# Side-chain substitutions in a minibinder against a Mycobacterium ulcerans regulator

The target was an AfsR/SARP family transcriptional regulator from Mycobacterium ulcerans, possibly a single domain of it.

Target sequence: GRPYSAINELEELATEHPYHEPLWVPLITAYYVAERQLDALNACRQLTRSLAEDLGIAPGPTIRALQEQILRQEPPNVTEAAQLHAHRTIAALQKL

Starting binder: MSRRERRRERRISALLDEIAEIVLELATDPNPSDEYLERQSRRFFRTKDRLARIRGKKPRPFDDETSEARLARYDLRADARAA

A model of the two together, with the target as the first chain:
């Protein structure tokens, strides 16, 4: 296996900079595109919890919108082309 | 916090934003070309190197990895072509 992926790099950076919400957006998006909806929701929850417990604030509008999109779940009729694109995107992110 | 420290923190934030932008662009691109992937990979690792320098992290001077070696190890074209 290869030692780097964009998801791993983002997870490391988000650990080092846990309140920098723009890092969490591509991480959560990558999980969602990969059909890892539980991982995407867990990342949203972790960010929300850290902001609330450590800073006493809620996530900004971008994260809230992304979380709402994920909670609505994709319809089961996602086309084969969209699924193939998602797999190619995740492969590209894993090589970053 | 001094003016110098605030300027440093703003630079760090900008570099983190750039990294996030690069990954998001790759995650949402429906059909990236090999050339685009190569350019974004170079941009990504260059930005990570800048971030490491500002944060006082030691470059890896006894690491043989160069920009060329990073790009060679980060080879997206083989997976994309196989698909």
């Amino acid at each position: 296996g290869r030692p780097y992926s964009a998801i791993n790099e983002l997870e490391e950076l988000a650990t080092e900079h846990p309140y920098h919400e723009p890092l969490w957006v591509p991480l959560i998006t990558a999980y969602y595109v990969a059909e890892r909806q539980l991982d995407a929701l867990n990342a949203c929850r972790q960010l929300t919890r850290s902001l609330a417990e450590d800073l006493g604030i809620a996530p900004g509008p971008t994260i809230r919108a992304l979380q709402e999109q994920i909670l609505r779940q994709e319809p089961p009729n996602v086309t084969e082309a969209a699924q193939l694109h998602a797999h190619r995107t995740i492969a590209a992110l894993q090589k970053l | 916090m001094s003016r110098r420290e605030r300027r440093r923190e703003r630079r760090i934030s900008a570099l983190l934003d750039e990294i996030a932008e690069i990954v998001l662009e790759l995650a949402t691109d429906p059909n990236p070309s090999d050339e685009y992937l190569e350019r974004q990979s170079r941009r990504f690792f260059r930005t990570k190197d800048r971030l490491a320098r500002i944060r006082g992290k030691k470059p890896r001077p006894f690491d043989d990895e160069t920009s060329e070696a990073r790009l060679a190890r980060y080879d997206l074209r083989a997976d994309a072509r196989a698909a």

All structures and binding outcomes here were computed, not measured.

## Round 1: Position 48

Changing binder lysine 48 to aspartate was predicted to render the design less potent than the starting baseline. The substitution reversed a charge on the second helix, but neither version settled into a reliable pose, so no contact could explain the drop. The starting sequence remained the baseline.

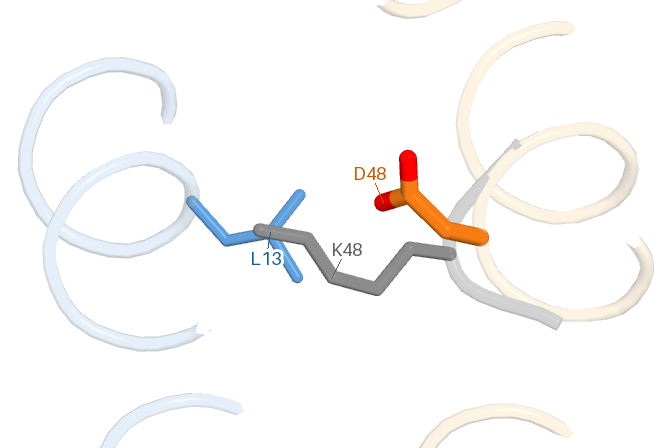
Lysine 48 to aspartate near target Leu13, with the old binder laid onto the new pose, the old side chain in gray, the new in orange and target residues in blue. These views use one predicted model apiece and draw its polar contacts as dashes; some don't hold up in repeat predictions, and the text doesn't count them.

## Round 2: Position 27

What changing alanine 27 to leucine did to predicted binding was strengthen it greatly. The design now had a credible pose, with Leu27 on the first helix resting against target Thr29 and Ala30. Leucine reaches farther than alanine, and it probably supplied a nonpolar anchor against these small side chains. This became the baseline.

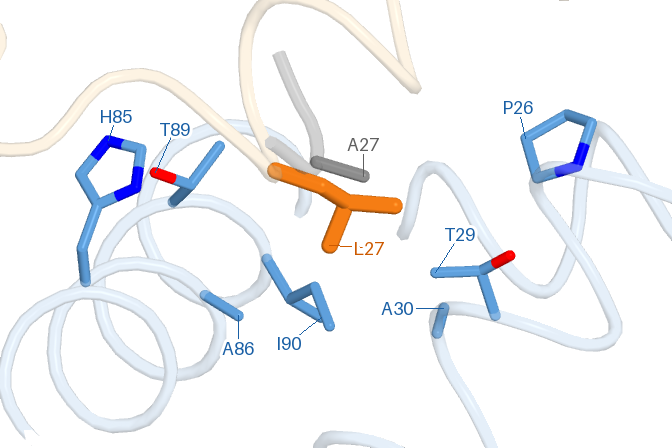
Alanine 27 to leucine, with target Pro26, Thr29, Ala30, His85, Ala86, Thr89 and Ile90.

## Round 3: Position 62

The modeled complex suggested that changing phenylalanine 62 to isoleucine left binding about where it was. The pose moved, but neither side chain at this loop position touched the target consistently, so the aromatic ring apparently mattered little at this stage. The baseline stayed.

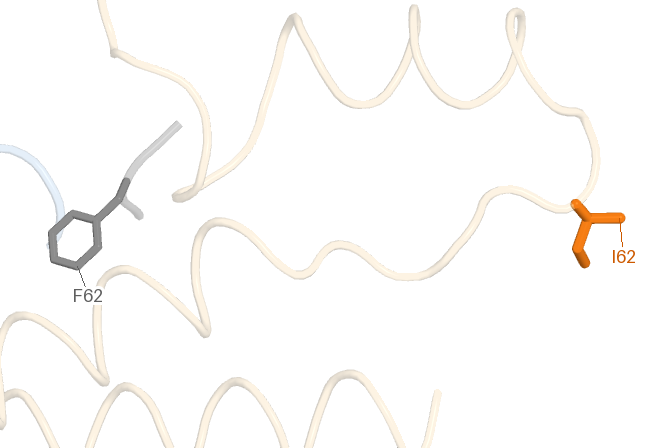
Phenylalanine 62 to isoleucine, with the old binder laid onto the new pose and no target residue close enough to draw.

## Round 4: Positions 37 and 62

With leucine 37 changed to alanine and phenylalanine 62 to methionine, the target was expected to be held about equally tightly. Shortening residue 37 on the second helix removed its contact with target Ala92, and Met62, like the phenylalanine, found no steady partner.

As the pose shifted, binder Ser41 left target Leu96. Meanwhile binder Tyr74 and Leu76 met target Ser5 and Ile7, respectively, and binder Asp79 hydrogen-bonded to that serine. Gains may have offset losses, and neither substitution was kept.

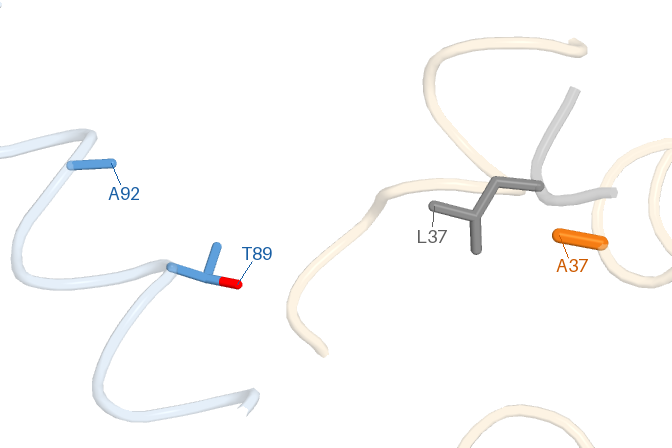
Leucine 37 to alanine, with target Thr89 and Ala92.

## Round 5: Position 26

For the leucine 26 to tyrosine variant, computed binding was weaker than the baseline's. Leu26, on the first helix, had packed against target Leu93 and made a backbone hydrogen bond to target Thr89. The tyrosine only grazed target Ala6 in a shifted pose, and binder Leu37 and Ser41 lost target Ala92 and Leu96. The larger, more polar ring probably fitted poorly where two leucines had met, and it was dropped.

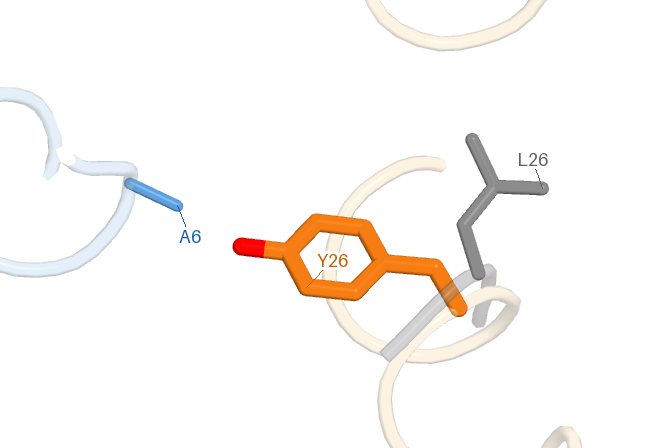
Leucine 26 to tyrosine near target Ala6, with the old binder laid onto the new pose.

## Round 6: Positions 16 and 65

Following the substitutions of leucine 16 to isoleucine and glutamate 65 to serine, the complex showed impaired predicted binding. On the first helix, Leu16 had touched target His17, His20 and Leu23, whereas isoleucine missed His20. Residue 65, on the third helix, had no steady contact in either form.

The pose also moved, costing the bond from binder Leu26 to target Thr89 and the contact of binder Ser41 with target Leu96. Isoleucine's branching near the backbone may have spoiled the fit, though the serine could have contributed. Both were discarded.

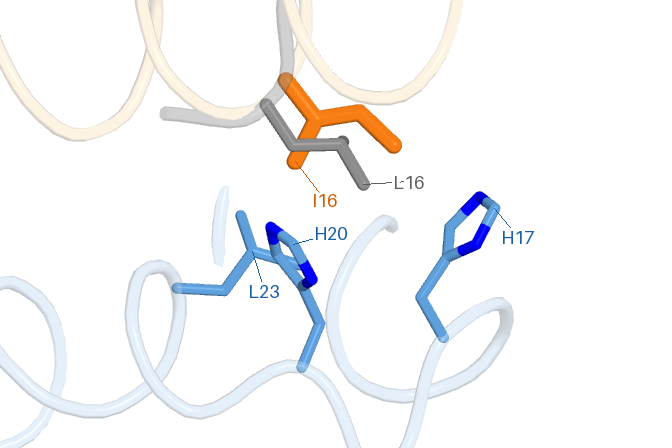
Leucine 16 to isoleucine, with target His17, His20 and Leu23.

## Round 7: Position 70

Changing arginine 70 to asparagine left the binder about equally potent in the model. Arg70, on the third helix, had lain against target Glu11 and Glu12, while the short, neutral asparagine only brushed target Tyr4.

In the shifted pose, binder Tyr74 gained target Tyr4, but binder Leu26, Leu37 and Ser41 lost their links to target Thr89, Ala92 and Leu96. The contacts did not explain why these losses cost so little. The baseline was unchanged.

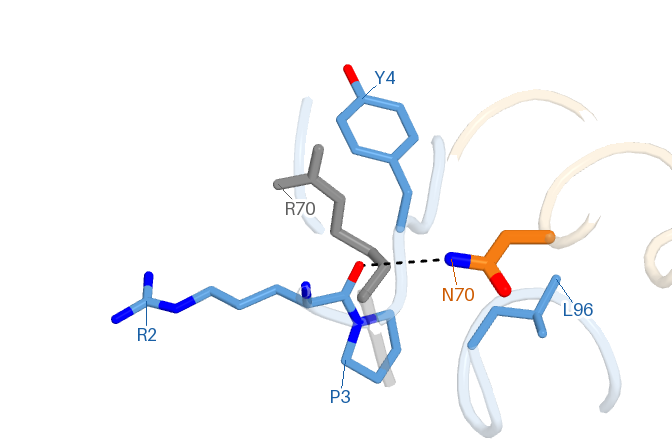
Arginine 70 to asparagine, with target Arg2, Pro3, Tyr4 and Leu96 and the old binder laid onto the new pose.

## Round 8: Positions 62 and 70

Changing phenylalanine 62 to valine and arginine 70 to histidine had little effect on predicted binding. The pose moved, residue 62 still lacked a steady partner, and His70 gave up target Glu11 and Glu12 for a glancing touch on target Tyr4. Together with the asparagine result, this suggested that Arg70 added little, despite its acidic neighbors on the target. Neither substitution was carried forward.

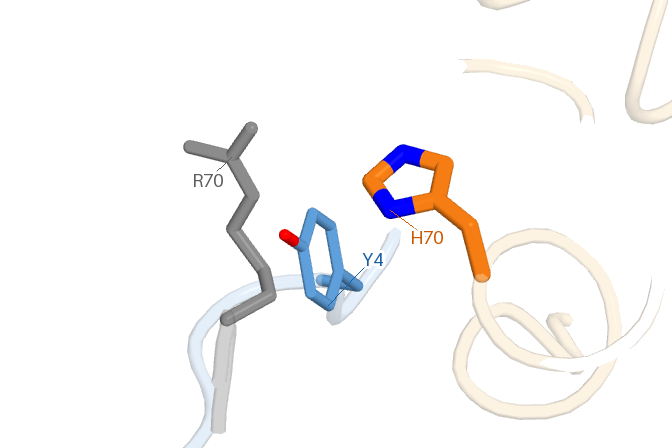
Arginine 70 to histidine near target Tyr4, with the old binder laid onto the new pose.

## Round 9: Position 55

The modeled complex suggested that changing arginine 55 to lysine tightened binding. Arg55, on the second helix, had scarcely reached target His17. Lys55 hydrogen-bonded to that histidine and formed a salt bridge with target Glu16, although the pose shifted and binder Leu26 lost its bond to target Thr89.

Both side chains are positive, so the gain probably came from geometry, with lysine's compact amino group fitting where arginine's broad, flat tip had not. Lys55 joined Leu27 in the new baseline.

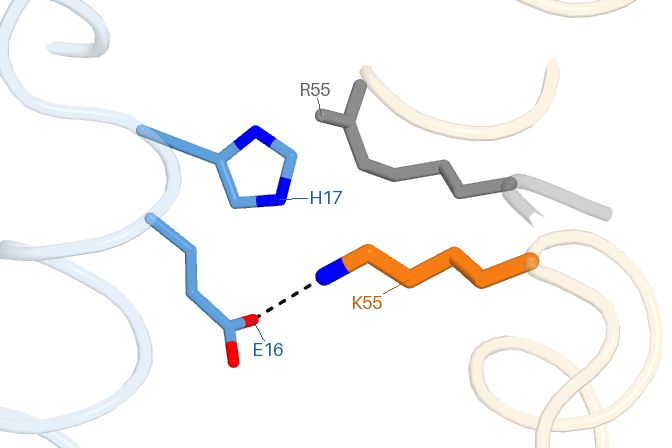
Arginine 55 to lysine, with target Glu16 and His17.

## Round 10: Positions 34 and 80

With aspartate 34 changed to tryptophan and alanine 80 to valine, the predicted hold on the target stayed about the same. Residue 34, on the second helix, made no lasting contact either way. Val80, on the fourth, reached target Val33 and Ile90, which alanine had not, while the shifted pose separated binder Asn31 from target His85. The added nonpolar contact brought no evident net benefit, and the pair was set aside.

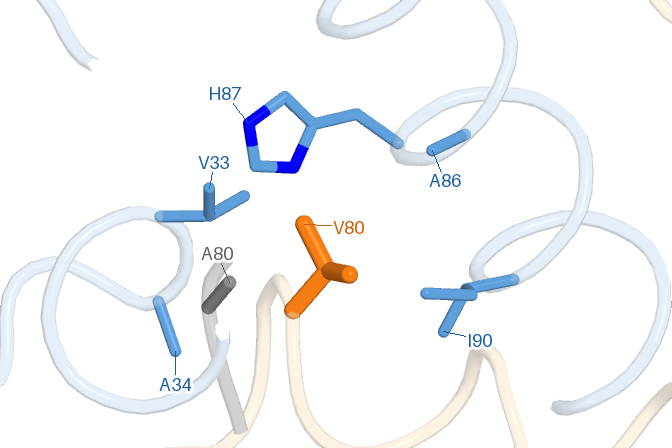
Alanine 80 to valine, with target Val33, Ala34, Ala86, His87 and Ile90.

## Round 11: Position 71

For the leucine 71 to alanine variant, expected binding was on par with the baseline's. Leu71, on the third helix, had rested on target Lys95 and Leu96. Alanine lost both, and binder Asn31 left target His85 as the pose moved. Since trimming the leucine cost so little, its packing was probably peripheral. The baseline kept Leu71.

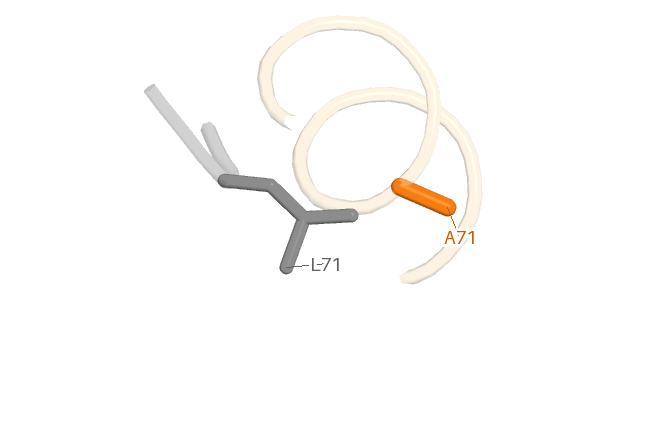
Leucine 71 to alanine, with the old binder laid onto the new pose and no target residue within drawing range.

## Round 12: Positions 77 and 83

Following the substitutions of arginine 77 to tryptophan and alanine 83 to leucine, modeled binding was essentially unchanged. Neither original residue had a steady partner. Trp77, on the fourth helix, skimmed target His85 and Thr89, and Leu83 at the chain's end leaned on target Lys95. The pose shifted and binder Asn31 again lost target His85. The extra bulk seemed to find only shallow contact, and it was not retained.

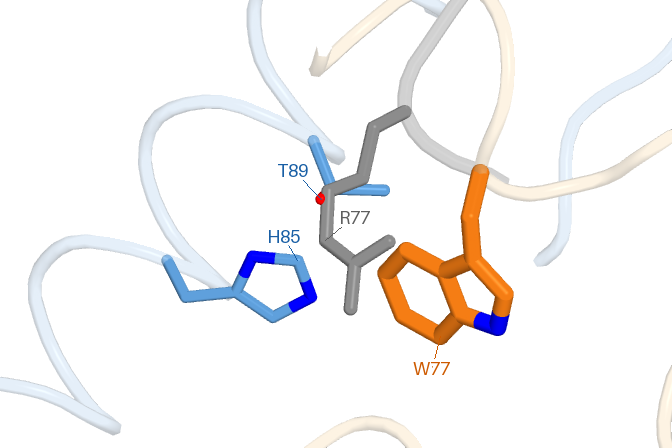
Arginine 77 to tryptophan, with target His85 and Thr89 and the old binder laid onto the new pose.

## Round 13: Position 80

Changing alanine 80 to arginine was predicted to leave the binder about as potent as the baseline. Like alanine, the long, charged side chain made no consistent target contact, which probably explained the indifference. The pose moved, parting binder Asn31 from target His85, and the baseline stood.

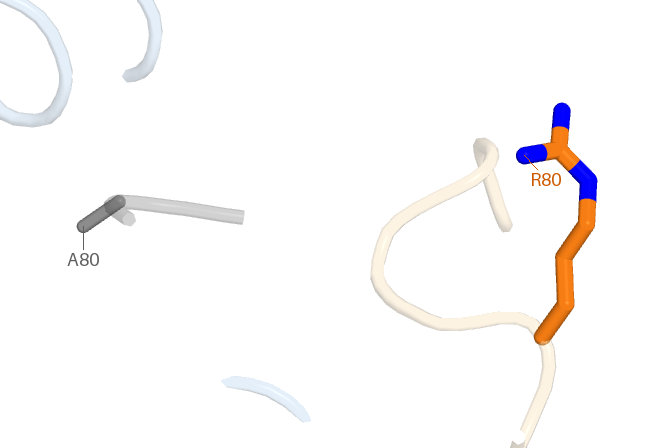
Arginine 80 in place of alanine, with the old binder laid onto the new pose and no target residue near enough to show.

## Round 14: Position 42

What changing arginine 42 to phenylalanine did to computed binding was leave it much as it was. Neither residue at this second-helix position engaged the target steadily, so the ring apparently had no surface to bury against. The contact between binder Asn31 and target His85 went with another pose shift. The substitution was not kept.

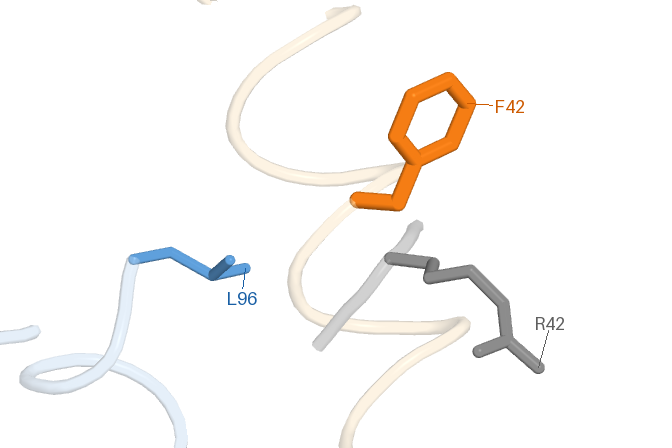
Arginine 42 to phenylalanine, with target Leu96.

## Round 15: Positions 24 and 45

The modeled complex suggested that changing leucine 24 to proline and phenylalanine 45 to tryptophan loosened binding severely. Leu24 had covered target Val25, Pro26 and Thr29. Proline kept only Pro26, a residue that binder Leu27 lost as the pose shifted.

On the second helix, Phe45 had touched target Leu96. Trp45 instead reached target Tyr4, Glu9, Leu93 and Lys95 and hydrogen-bonded to the Leu93 backbone. Binder Ala20 and Phe44 also gained target Leu23 and Ala6, and binder Ser41 bonded to the backbone of target Ala92.

These gains did not rescue the design. Proline lacks the backbone hydrogen that a helix needs, so distortion of the first helix was the likelier cause, but neither substitution was tested alone. Both were dropped.

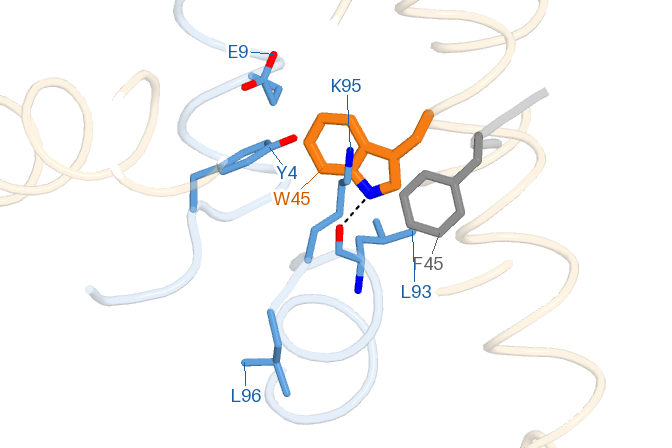
Phenylalanine 45 to tryptophan, with target Tyr4, Glu9, Leu93, Lys95 and Leu96.

## Round 16: Position 77

With arginine 77 changed to isoleucine, the target was expected to be held just about as tightly. Arginine had no steady contact, and isoleucine merely brushed target His85 and Arg88, while binder Asn31 lost that histidine in the shifted pose. As with tryptophan, a hydrophobic residue here seemed to find little to grip. The baseline stayed.

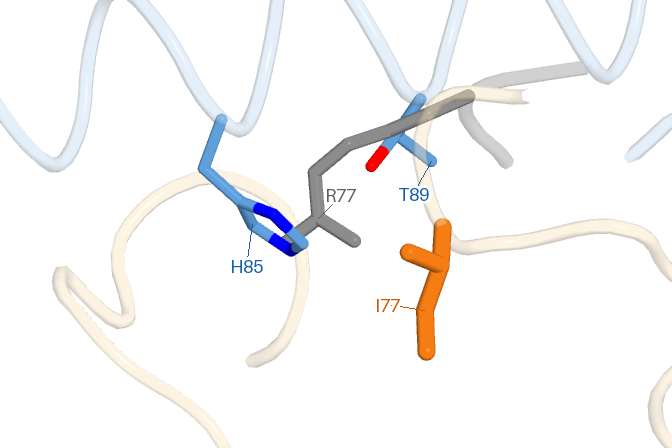
Arginine 77 to isoleucine, with target His85 and Thr89 and the old binder laid onto the new pose.

## Round 17: Positions 24 and 72

For the variant changing leucine 24 to tyrosine and alanine 72 to glutamine, predicted binding roughly matched the baseline's. Tyr24 kept target Pro26 and Thr29 but not Val25, and residue 72 on the third helix had no steady contact in either form. Binder Tyr74 gained target Tyr4, while binder Asn31 lost target His85. Position 24 thus appeared to tolerate a large residue that could preserve the helix, but neither substitution was adopted.

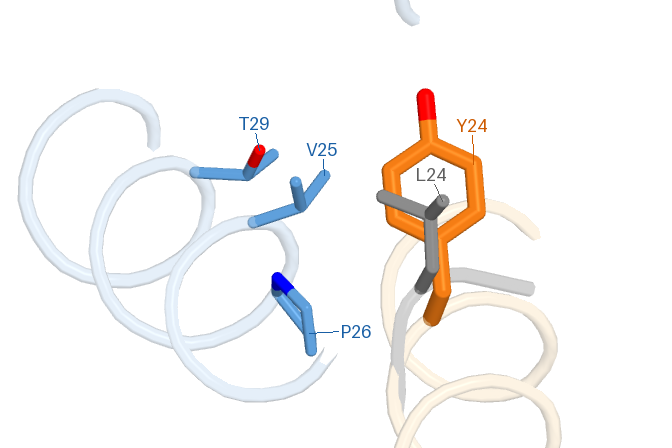
Leucine 24 to tyrosine, with target Val25, Pro26 and Thr29.

## Round 18: Position 37

Following the substitution of leucine 37 to glycine, the complex showed about the same computed binding. Removing the side chain gave up packing against target Thr89 and Ala92, and the pose shift again took binder Asn31 off target His85. This agreed with the earlier alanine variant in suggesting that Leu37 was dispensable. The baseline remained.

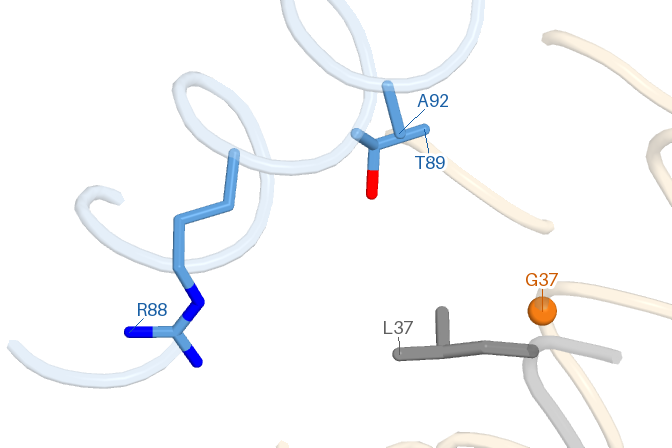
Leucine 37 to glycine, with target Arg88, Thr89 and Ala92.

## Round 19: Positions 48 and 68

Changing lysine 48 to leucine and glutamate 68 to arginine rendered the binder more potent in the prediction. Lys48 had both packed against target Glu9 and formed a salt bridge with it, and leucine kept only the packing. On the third helix, Glu68 had rested on target Gln94, whereas Arg68 only grazed target Lys95.

The contacts did not explain the gain. Leucine may have stabilized its helix or been easier to bury than lysine, but the two effects could not be separated. Both substitutions entered the baseline.

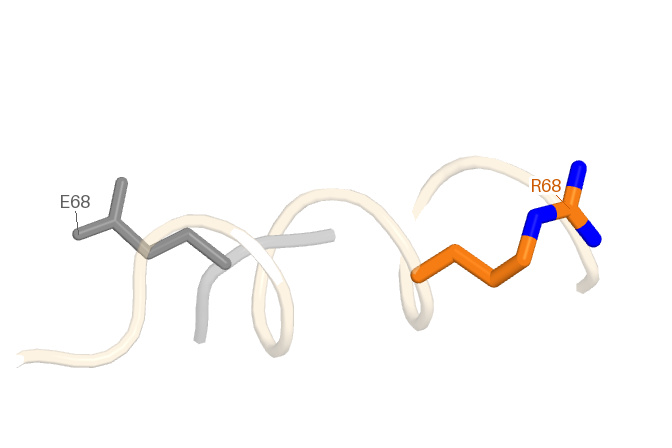
Glutamate 68 to arginine, with the old binder laid onto the new pose and no target residue close enough to draw.

## The best design and what the target favored

The best design carried four substitutions: alanine 27 to leucine, lysine 48 to leucine, arginine 55 to lysine and glutamate 68 to arginine. Its predicted binding was far better than the starting design's, and its interface was modeled with confidence.

Final binder: MSRRERRRERRISALLDEIAEIVLELLTDPNPSDEYLERQSRRFFRTLDRLARIKGKKPRPFDDETSRARLARYDLRADARAA

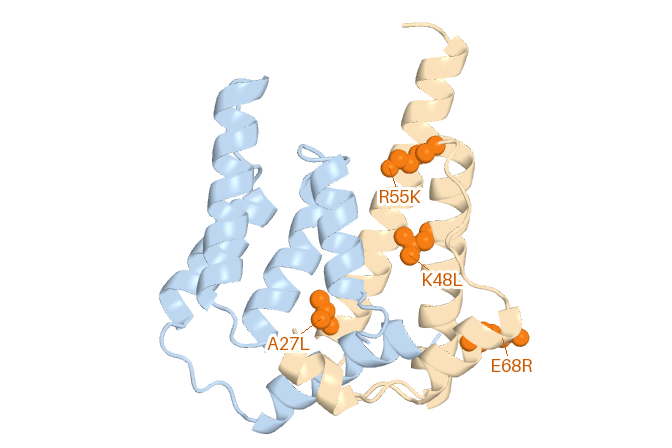
The whole final complex, with the target pale blue, the binder pale orange and the side chains that differ from the start as orange spheres.

The predictions favored an intact first helix with a nonpolar face. Leu27 against target Pro26, Thr29 and Ala30 came from the largest single improvement. Beside it, binder Ala20, Val23 and Leu24 also covered target Pro26, and binder Leu26 met target Thr89. Farther along, binder Leu16 sat against target Leu13, His17, His20 and Leu23, with binder Asp17 hydrogen-bonding to His20.

A second patch, around target Tyr4, Leu93 and Leu96, was covered mainly by binder Phe44 and Phe45, with help from Phe62 and Leu71, although those two had been replaceable in earlier baselines.

The target's acidic stretch suited well-placed positive charges. Binder Lys55 and Lys57 paired with target Glu16, and binder Arg60 with target Glu9 and Glu12. Of these, only Lys55 was tested, and it outperformed arginine. Not every salt bridge was needed, since Leu48 was favored in combination with Arg68.

The predictions argued against tyrosine at binder position 26 and, in the starting design, aspartate at 48. They also disfavored Ile16 with Ser65 and, most strongly, Pro24 with Trp45. Substitutions at 34, 37, 42, 62, 70, 71, 72, 77, 80 and 83 made little difference in the variants tried. The modeled gains that could be traced to one residue came from nonpolar packing at 27 and a well-fitted lysine at 55.